The starting design was an antibody Fv, modelled against a largely helical face of an ATPase from Pseudomonadota.

Target sequence: MNLRYILTGGPGAGKSTLLQALSDAGIATQPESGRAIIREQQQQGGNALPWADRLAFAMRMLERDIDGWKVHENATAPVLFDRGIPDSLGYLQLCGLDAPPRMTNAVRDCRYAPRVFFAPPWRDIYRQDDERRQSWDEAAATARVMLRLYRACGYQVVMVPPLTAAARARWLRARLITG

Starting design: VH: QVQLPESGPRLVKPSETLSLTCSVSGESDEGDVFKLTWIRQHPGKGLEWIGNIYFTGSTDYSPSLKTRLTISIDTSKNQFYLRLNSATAADTAVYYCARDEARLRGRRFPIGSMDVWGQGTTVTVSS VL: DIVMTQSPLSLPVTPGEPASISCRSSQSLLDPLDIADVDWYLQKPGQSPQLLIYLLDNRASGVPDRFSGSGSGTYFTLKISRVEAEDVGVYYCMQELQPPFTFGQGTKVEIK

Co-folded model of the target and the binder:
């Protein structure tokens, strides 16, 4: 049984608040890789960044995501990943860059639970993140790529409904516990 | 240019297995994101979706066929297979394979649409 | 299952005139980002189908601009602004929102 679940979506979708609520309710979580890579590269003076070497950035995200996927291979309870390996492939698609075979092979071989949870962006609750610099149109475009890409990877995409943060957390927790 | 020739026996006896191969020619698909779809068309009728296989090996099957249907891939040969067990005369049709080749549209993300089609192969199921 | 219903099933046309084909779905085809998952395909006589329109209103590469798609969540239209002799064949709408993926019955377009 694969207990490694993905929560994905566009920026500004309230995903961080949802993940925190689930973590507070005892659901194991795996943090997203992109911001961690940005912080590490900025500290080291590296160039693997979304505004510099975008392919190198995506490949570092991939390696970190594979490590996270492996760490939870033998999980006996649900683990909720904040994005997953397919998000790095979607990032390259957004950039107009070809994905190396290592990335598409990882998407094929490192499978998550068949249901992927998707948090669509909220038009009414838009936030800009200086590390990502997004407008609403960019947030919606990112969400479209991720939605279509997860479907193209053969996952069943389940939309997180437009509820309060607490209600969304209860909704999602119920689906992780019942399978 | 990507081509999708279908091949396999054109005559199948009732109760036997209908087996077809879709070969992808042209540039290598290694590392690409794709969906390959099998479609059939009964004589004088419209198009019927049979099933999909994704680059990940995941499949979607038509509910009416799923108990008899297997779609599979051999990535080393760039070949896709359709097996339909226990064939009947009702399975007589032209069989197509089709793919989303987003790069031919100047795009890099998959949309699920079938923009490259094979030429089709006619399979007759009769005694 | 989402049923796609086309109208008309047969459409005789005169070259130079506009043509319109409709397709109705049994339920909304809008995805959560309000994009309709409707494609249009043309099967010319003796040929395999070819993609004309994807995601409601996007023309596929090489498709002339006389073809356009439009619609709502359950009602969709393919328009040909000026029919040409090469446009004869059977037109199909298809939903790609969820399996089982389904086609309309087809609309046969032929010269009067």
């Amino acid at each position: 049984m694969n207990l490694r679940y993905i929560l994905t979506g566009g920026p500004g979708a309230g995903k961080s608040t949802l993940l925190q609520a689930l973590s507070d309710a005892g659901i194991a979580t795996q943090p997203e890789s992109g911001r961690a890579i940005i912080r590490e590269q900025q500290q080291q003076g590296g160039n693997a960044l979304p505004w510099a070497d975008r392919l190198a950035f995506a490949m570092r995200m991939l390696e970190r995501d594979i490590d996270g996927w492996k760490v939870h291979e033998n999980a006996t309870a649900p683990v909720l990943f904040d994005r997953g390996i397919p998000d790095s492939l979607g990032y390259l698609q957004l950039c107009g860059l070809d994905a190396p075979p290592r990335m598409t092979n990882a998407v094929r071989d490192c499978r998550y639970a068949p249901r992927v949870f998707f948090a669509p962006p909220w038009r009414d609750i838009y936030r800009q993140d200086d590390e990502r610099r997004q407008s609403w149109d960019e947030a919606a475009a990112t969400a479209r790529v991720m939605l279509r890409l997860y479907r193209a990877c053969g996952y069943q995409v389940v939309m997180v409904p437009p509820l309060t943060a607490a209600a969304r957390a209860r909704w999602l927790r119920a689906r992780l516990i019942t399978g | 240019q990507v081509q999708l020739p279908e091949s396999g026996p054109r005559l199948v006896k009732p109760s036997e297995t209908l087996s077809l191969t879709c070969s992808v020619s042209g540039e290598s698909d290694e590392g690409d994101v794709f969906k390959l779809t099998w479609i059939r068309q009964h004589p004088g009728k419209g198009l019927e979706w049979i099933g999909n296989i994704y680059f990940t090996g995941s499949t979607d099957y038509s509910p009416s066929l799923k108990t008899r249907l297997t779609i599979s891939i051999d990535t080393s040969k760039n070949q896709f297979y359709l097996r339909l067990n226990s064939a009947t005369a009702a399975d007589t049709a032209v069989y197509y394979c089709a793919r989303d080749e987003a790069r031919l549209r100047g795009r890099r993300f998959p949309i699920g649409s079938m923009d490259v089609w094979g030429q089709g192969t006619t399979v007759t199921v009769s005694s | 299952d989402i049923v796609m219903t086309q109208s008309p099933l047969s459409l005789p046309v005169t070259p130079g005139e506009p043509a319109s084909i409709s397709c109705r779905s049994s339920q909304s085809l809008l995805d959560p980002l309000d994009i309709a998952d409707v494609d249009w395909y043309l099967q010319k006589p003796g040929q395999s189908p070819q993609l004309l329109i994807y995601l409601l209103d996007n023309r596929a590469s090489g498709v002339p601009d006389r073809f356009s798609g439009s619609g709502s969540g359950t009602y969709f239209t393919l328009k040909i602004s000026r029919v040409e002799a090469e446009d004869v064949g059977v037109y199909y709408c298809m939903q790609e929102l969820q399996p089982p993926f389904t086609f309309g019955q087809g609309t046969k377009v032929e010269i009067k």

Numbering ran sequentially along each chain; H: and L: mark the binder's heavy and light chains, and target residues carry no prefix. CDR-H2 lay against V107, R108, R111 and the stretch from A152 to G154, while CDR-H3 reached Q93 and R148. CDR-L1 met the helix bearing R144, R148 and R151. All structures and outcomes were computed predictions, never measurements.

The first variant combined H:F55->W in CDR-H2 with L:L33->F in CDR-L1. The old phenylalanine had rested on V107 and C153, the leucine on P121, A143 and R144. The modelled interface improved, and this became the running best. H:W55 spread across L89, T104, V107 and R108 and hydrogen-bonded to the A152 backbone, while L:F33 reached F118, A140 and L147. Larger rings probably covered these partly hydrophobic patches better, though neither swap could be credited alone.

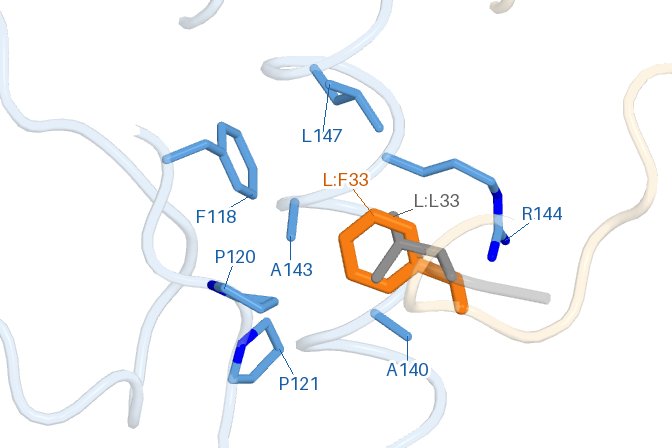
L:L33->F is shown near F118, A143 and L147, with the old side chain gray, the new one orange and target residues blue. Dashes in these pictures mark polar contacts in a single prediction; only those that persist from model to model count as bonds in the text.

H:P110->Q and H:G112->E came next, both in CDR-H3, where the proline had no stable contact and the glycine grazed R148. The pair was predicted to be tolerated, without gain. Neither new side chain found a lasting partner, so the added acid formed no salt bridge with the nearby arginine.

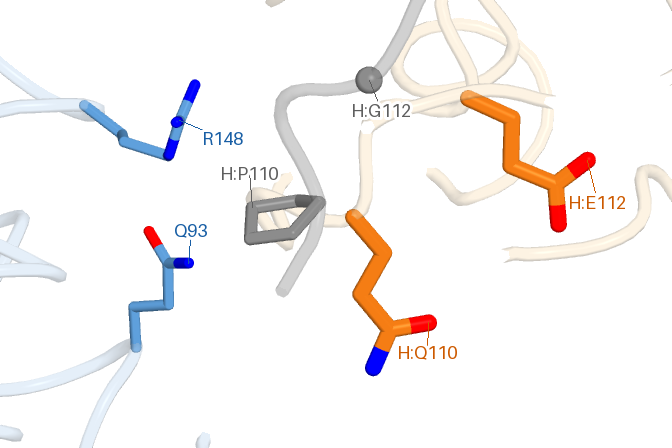
H:P110->Q and H:G112->E are shown with Q93 and R148.

H:L104->Q altered a CDR-H3 residue with no regular partner, and L:D34->E lengthened an acid that brushed R123. Predicted binding stayed about level. The glutamine only skimmed A99 and T104, and the glutamate held no contact, suggesting both positions were peripheral here.

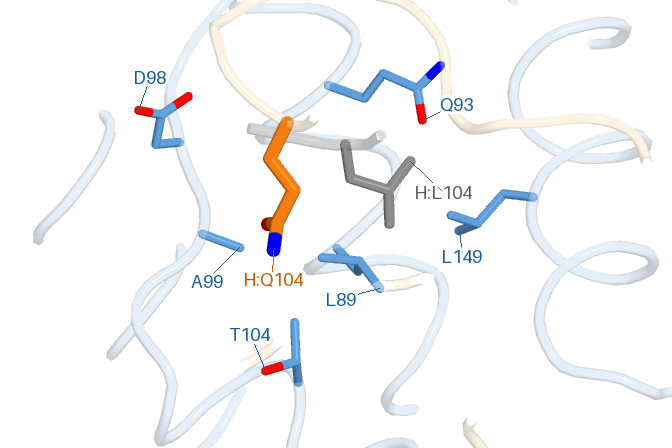
H:L104->Q is shown with A99, T104 and neighboring target residues.

H:W55->Y replaced the tryptophan spanning L89 to R108, while H:R105->Q removed a fleeting contact with D98. The modelled interface held steady. Tyrosine lay against T104 and R108 and hydrogen-bonded to the T104 backbone; the glutamine was unengaged. Another aromatic able to donate a hydrogen bond apparently suited this site too.

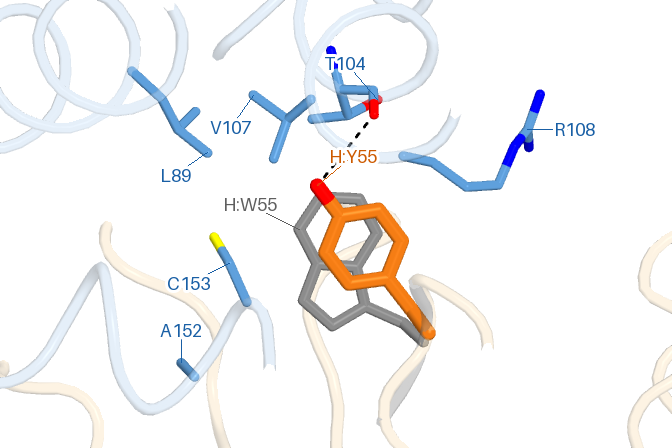
H:W55->Y is shown with T104, V107, R108 and A152.

In CDR-H3, H:G106->F was paired with H:P110->N. The glycine had brushed D98, and the proline lacked a consistent partner. Little changed in predicted binding. The new ring merely grazed Q93 and the asparagine R148, so the added bulk probably buried little surface.

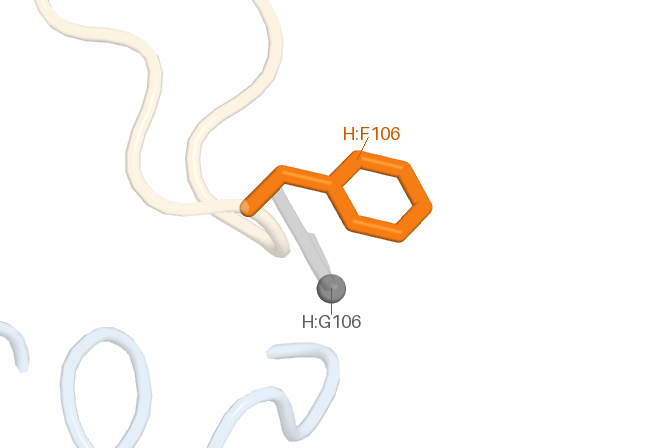
H:G106->F is shown with the old binder laid onto the new pose and no target residue close enough to draw.

H:I111->F changed a residue whose backbone hydrogen-bonded to R148, and L:L97->P a CDR-L3 residue lightly touching R151. These swaps were predicted to be neutral. The backbone bond survived and proline still skimmed R151; the ring's added packing on A152 brought no evident benefit.

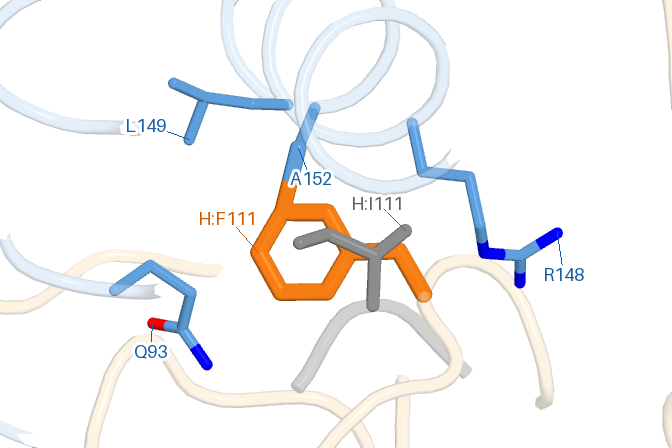
H:I111->F is shown with R148, L149 and A152.

H:S58->L removed a serine that hydrogen-bonded to R111 and lay against G154, while L:F33->I removed the ring nestled among F118, A140, A143, R144 and L147. The modelled interface deteriorated sharply. Leucine kept G154 but could not make the hydrogen bond, and isoleucine lost F118 and R144. Either loss could have been responsible.

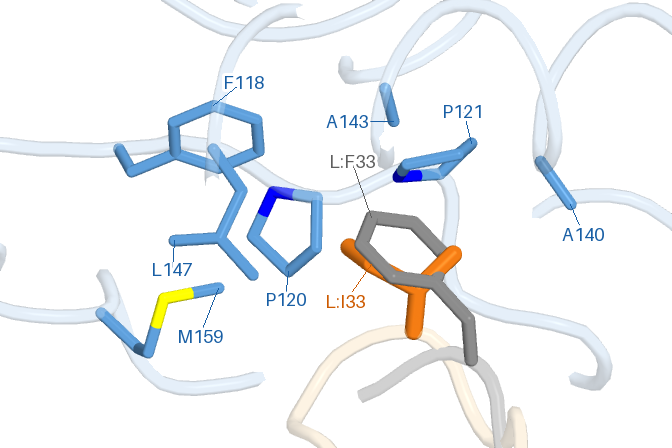
L:F33->I is shown with F118, A140, A143 and L147.

H:Y54->W enlarged the CDR-H2 ring resting on A152 and G154, alongside H:L104->I at a position without steady contact. This variant was predicted to weaken binding greatly. Tryptophan kept both neighbors and added R151, while isoleucine stayed unengaged. The contacts did not explain the drop, although the larger ring may have fitted awkwardly.

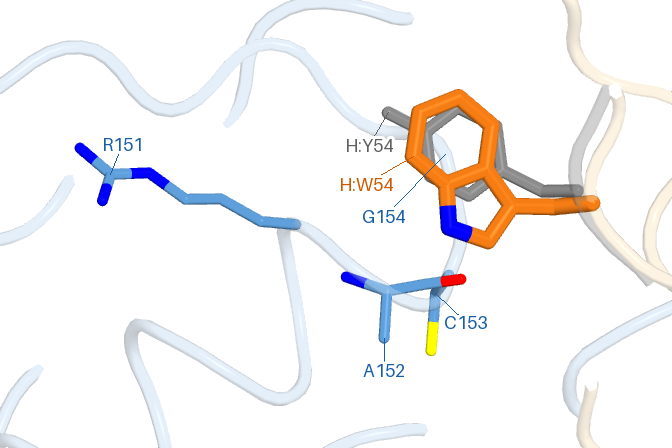
H:Y54->W is shown with R151, A152, C153 and G154.

H:W55->E put an acid in place of the broadly packed tryptophan, and L:D37->Q neutralized an aspartate paired with R148 and R151. The combination was predicted to be severely damaging. The pose shifted, leaving glutamate hydrogen-bonded to Q93 and glutamine to R144, and bringing H:K35 near the like-charged R148. Those bonds were probably poor substitutes for aromatic packing and salt bridges.

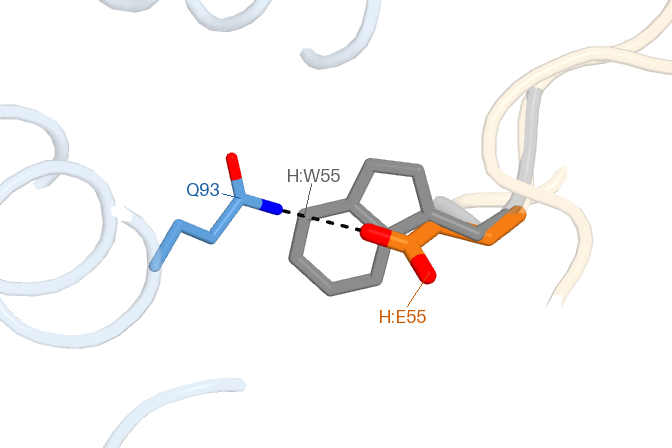
H:W55->E is shown with Q93, the old binder laid onto the new pose.

H:R105->A trimmed the arginine that brushed D98, while L:L55->F enlarged a CDR-L2 residue lying against R148. The modelled interface was essentially unchanged. Both replacements kept the same partners, suggesting that neither original side chain was specifically needed.

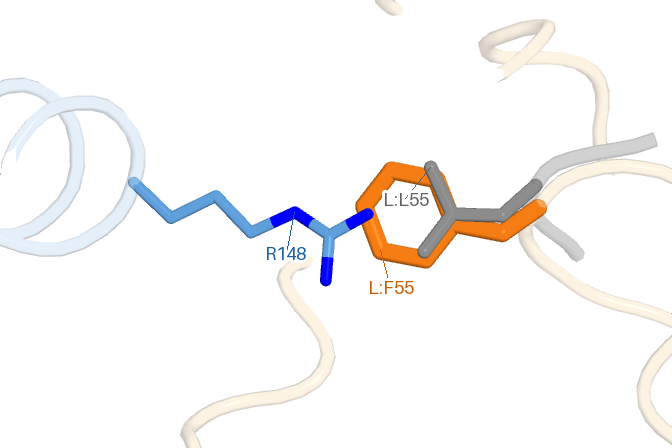
L:L55->F is shown with R148.

H:V33->F in CDR-H1 came with L:I35->D in CDR-L1. The valine had grazed A152, and the isoleucine had leaned on R144. Together they were predicted to strengthen binding, and both were carried into a new running best. H:F33 settled on T104, while L:D35 formed salt bridges with R144 and R148. An acid plausibly complemented these arginines better than a hydrocarbon, though the new ring may also have contributed.

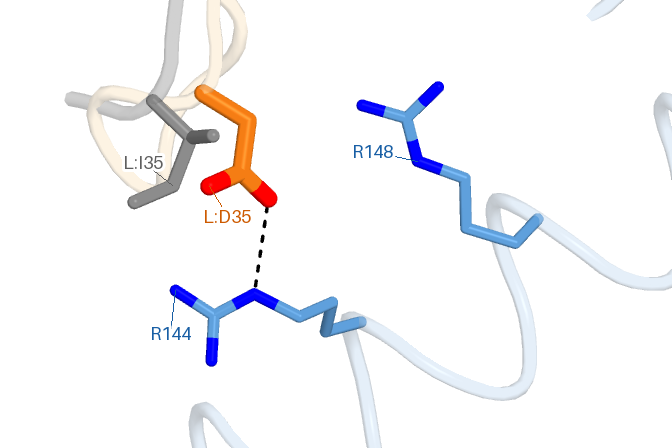
L:I35->D is shown with R144 and R148.

H:D32->T and H:L36->W altered CDR-H1 residues that had no lasting target contact. Predicted binding hardly moved. Neither replacement engaged the target, while CDR-H3 gained contact with Q93 and lost it with L89 and A152, perhaps an even exchange.

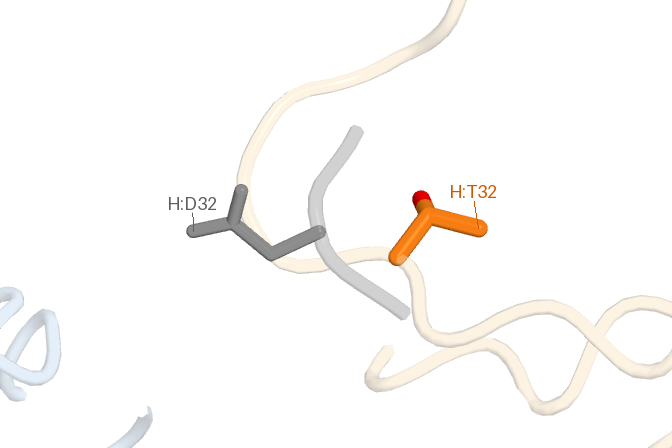
H:D32->T is shown with the old binder laid onto the new pose and no target residue near enough to draw.

H:D32->T was then paired with H:L104->F, again at positions lacking steady partners. The swaps were predicted to be tolerated, with no advantage. Threonine stayed unengaged and H:F104 packed against L89 and T104, but H:F33 lost T104 and H:F109 left L89 and Q93. The new ring seemed to take over surface already covered.

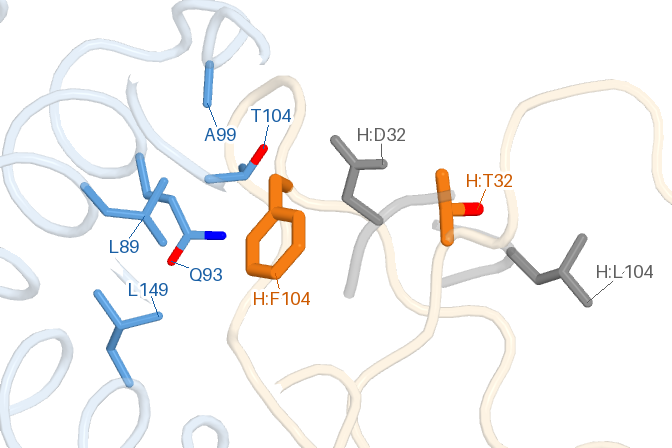
H:L104->F and H:D32->T are shown with L89, Q93 and T104, the old binder laid onto the new pose.

H:Y54->L removed the ring over G154, and L:D31->P removed an aspartate that touched L147 and paired with R148. The modelled interface deteriorated. Leucine only skimmed R151 through G154, proline held no contact, and the bond from H:S58 to R111 disappeared. Looser packing, the missing charge or both probably accounted for it.

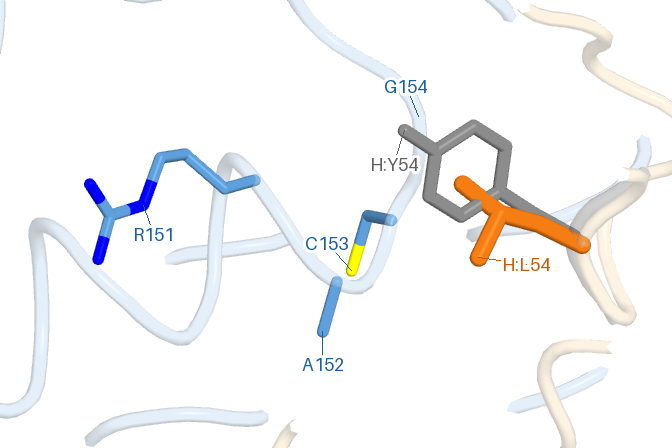
H:Y54->L is shown with R151, A152, C153 and G154.

H:K35->R in CDR-H1 and H:D60->Y in CDR-H2 both replaced residues without regular target contact. Their predicted effect was negligible. Arginine remained unengaged, while tyrosine packed on G154 and hydrogen-bonded to its backbone. That gain may have been offset by L:D31 and L:D37 losing their salt bridges to R148.

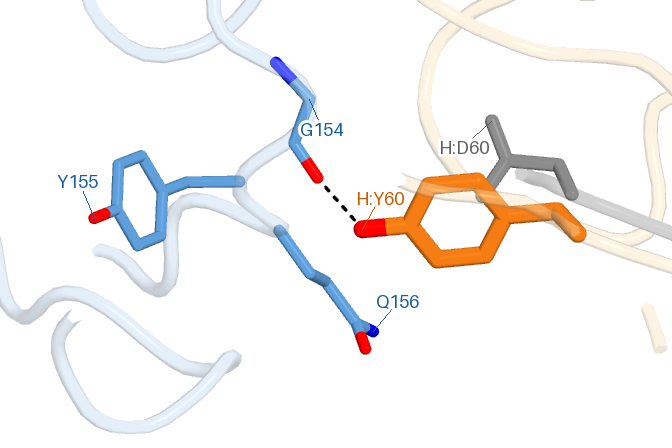
H:D60->Y is shown with G154, Y155 and Q156.

H:Y54->D exchanged the ring on G154 for an acid, and H:P110->M replaced a proline now resting on A152. The pair was predicted to weaken binding substantially. Aspartate scarcely reached G154, methionine found no partner, and H:T56 and H:S58 lost their hydrogen bonds to C153 and R111. Since earlier swaps of H:P110 had been tolerated, losing the tyrosine was the likelier cause, perhaps because it held CDR-H2 in place.

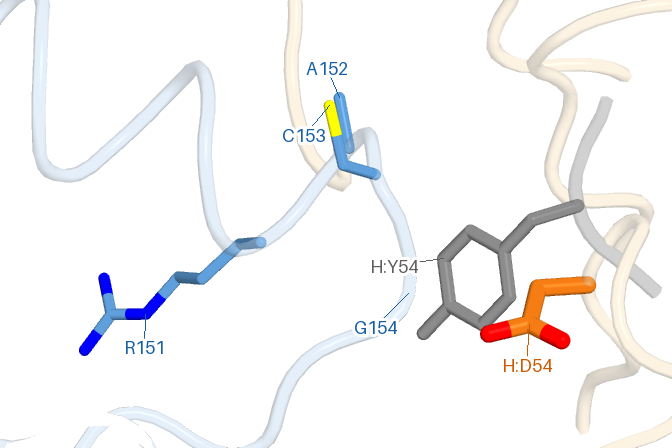
H:Y54->D is shown with R151, A152, C153 and G154.

The best design overall carried H:F55->W, L:L33->F, H:V33->F and L:I35->D. Its modelled interface was confidently predicted and greatly improved over the start.

Final design: VH: QVQLPESGPRLVKPSETLSLTCSVSGESDEGDFFKLTWIRQHPGKGLEWIGNIYWTGSTDYSPSLKTRLTISIDTSKNQFYLRLNSATAADTAVYYCARDEARLRGRRFPIGSMDVWGQGTTVTVSS VL: DIVMTQSPLSLPVTPGEPASISCRSSQSLLDPFDDADVDWYLQKPGQSPQLLIYLLDNRASGVPDRFSGSGSGTYFTLKISRVEAEDVGVYYCMQELQPPFTFGQGTKVEIK

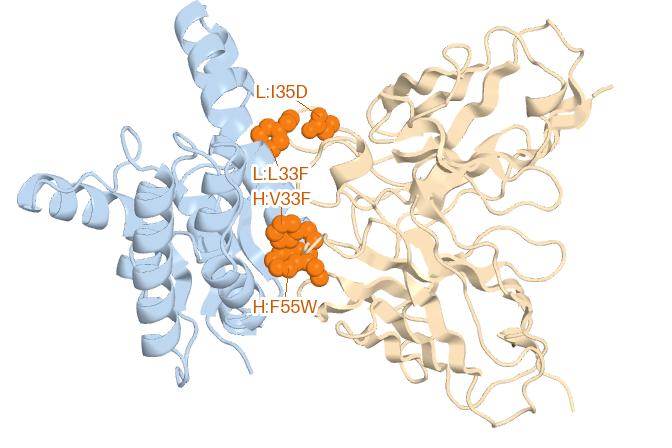
The whole final complex is shown with the target pale blue, the binder pale orange and side chains differing from the start as orange spheres.

The predictions favored aromatic packing on either side of an acidic patch, although paired swaps left individual contributions uncertain. H:55 suited tryptophan or tyrosine near T104 and R108, H:33 phenylalanine against T104, and L:33 phenylalanine beside F118, A143 and L147. Aspartates at L:31, L:35 and L:37 matched the basic helix of R144, R148 and R151. In CDR-H2, the favored arrangement kept H:Y54 over G154, with the small polar H:T56 and H:S58 bonding to the C153 backbone and R111.

The changes to avoid were those found in variants with weaker predicted binding: replacing H:Y54 with a larger, aliphatic or acidic residue, giving up the ring at H:55 or L:33, putting leucine at H:58, or removing the charge at L:31 or L:37. Extra bulk or polarity at the loosely engaged CDR-H3 positions offered no predicted gain.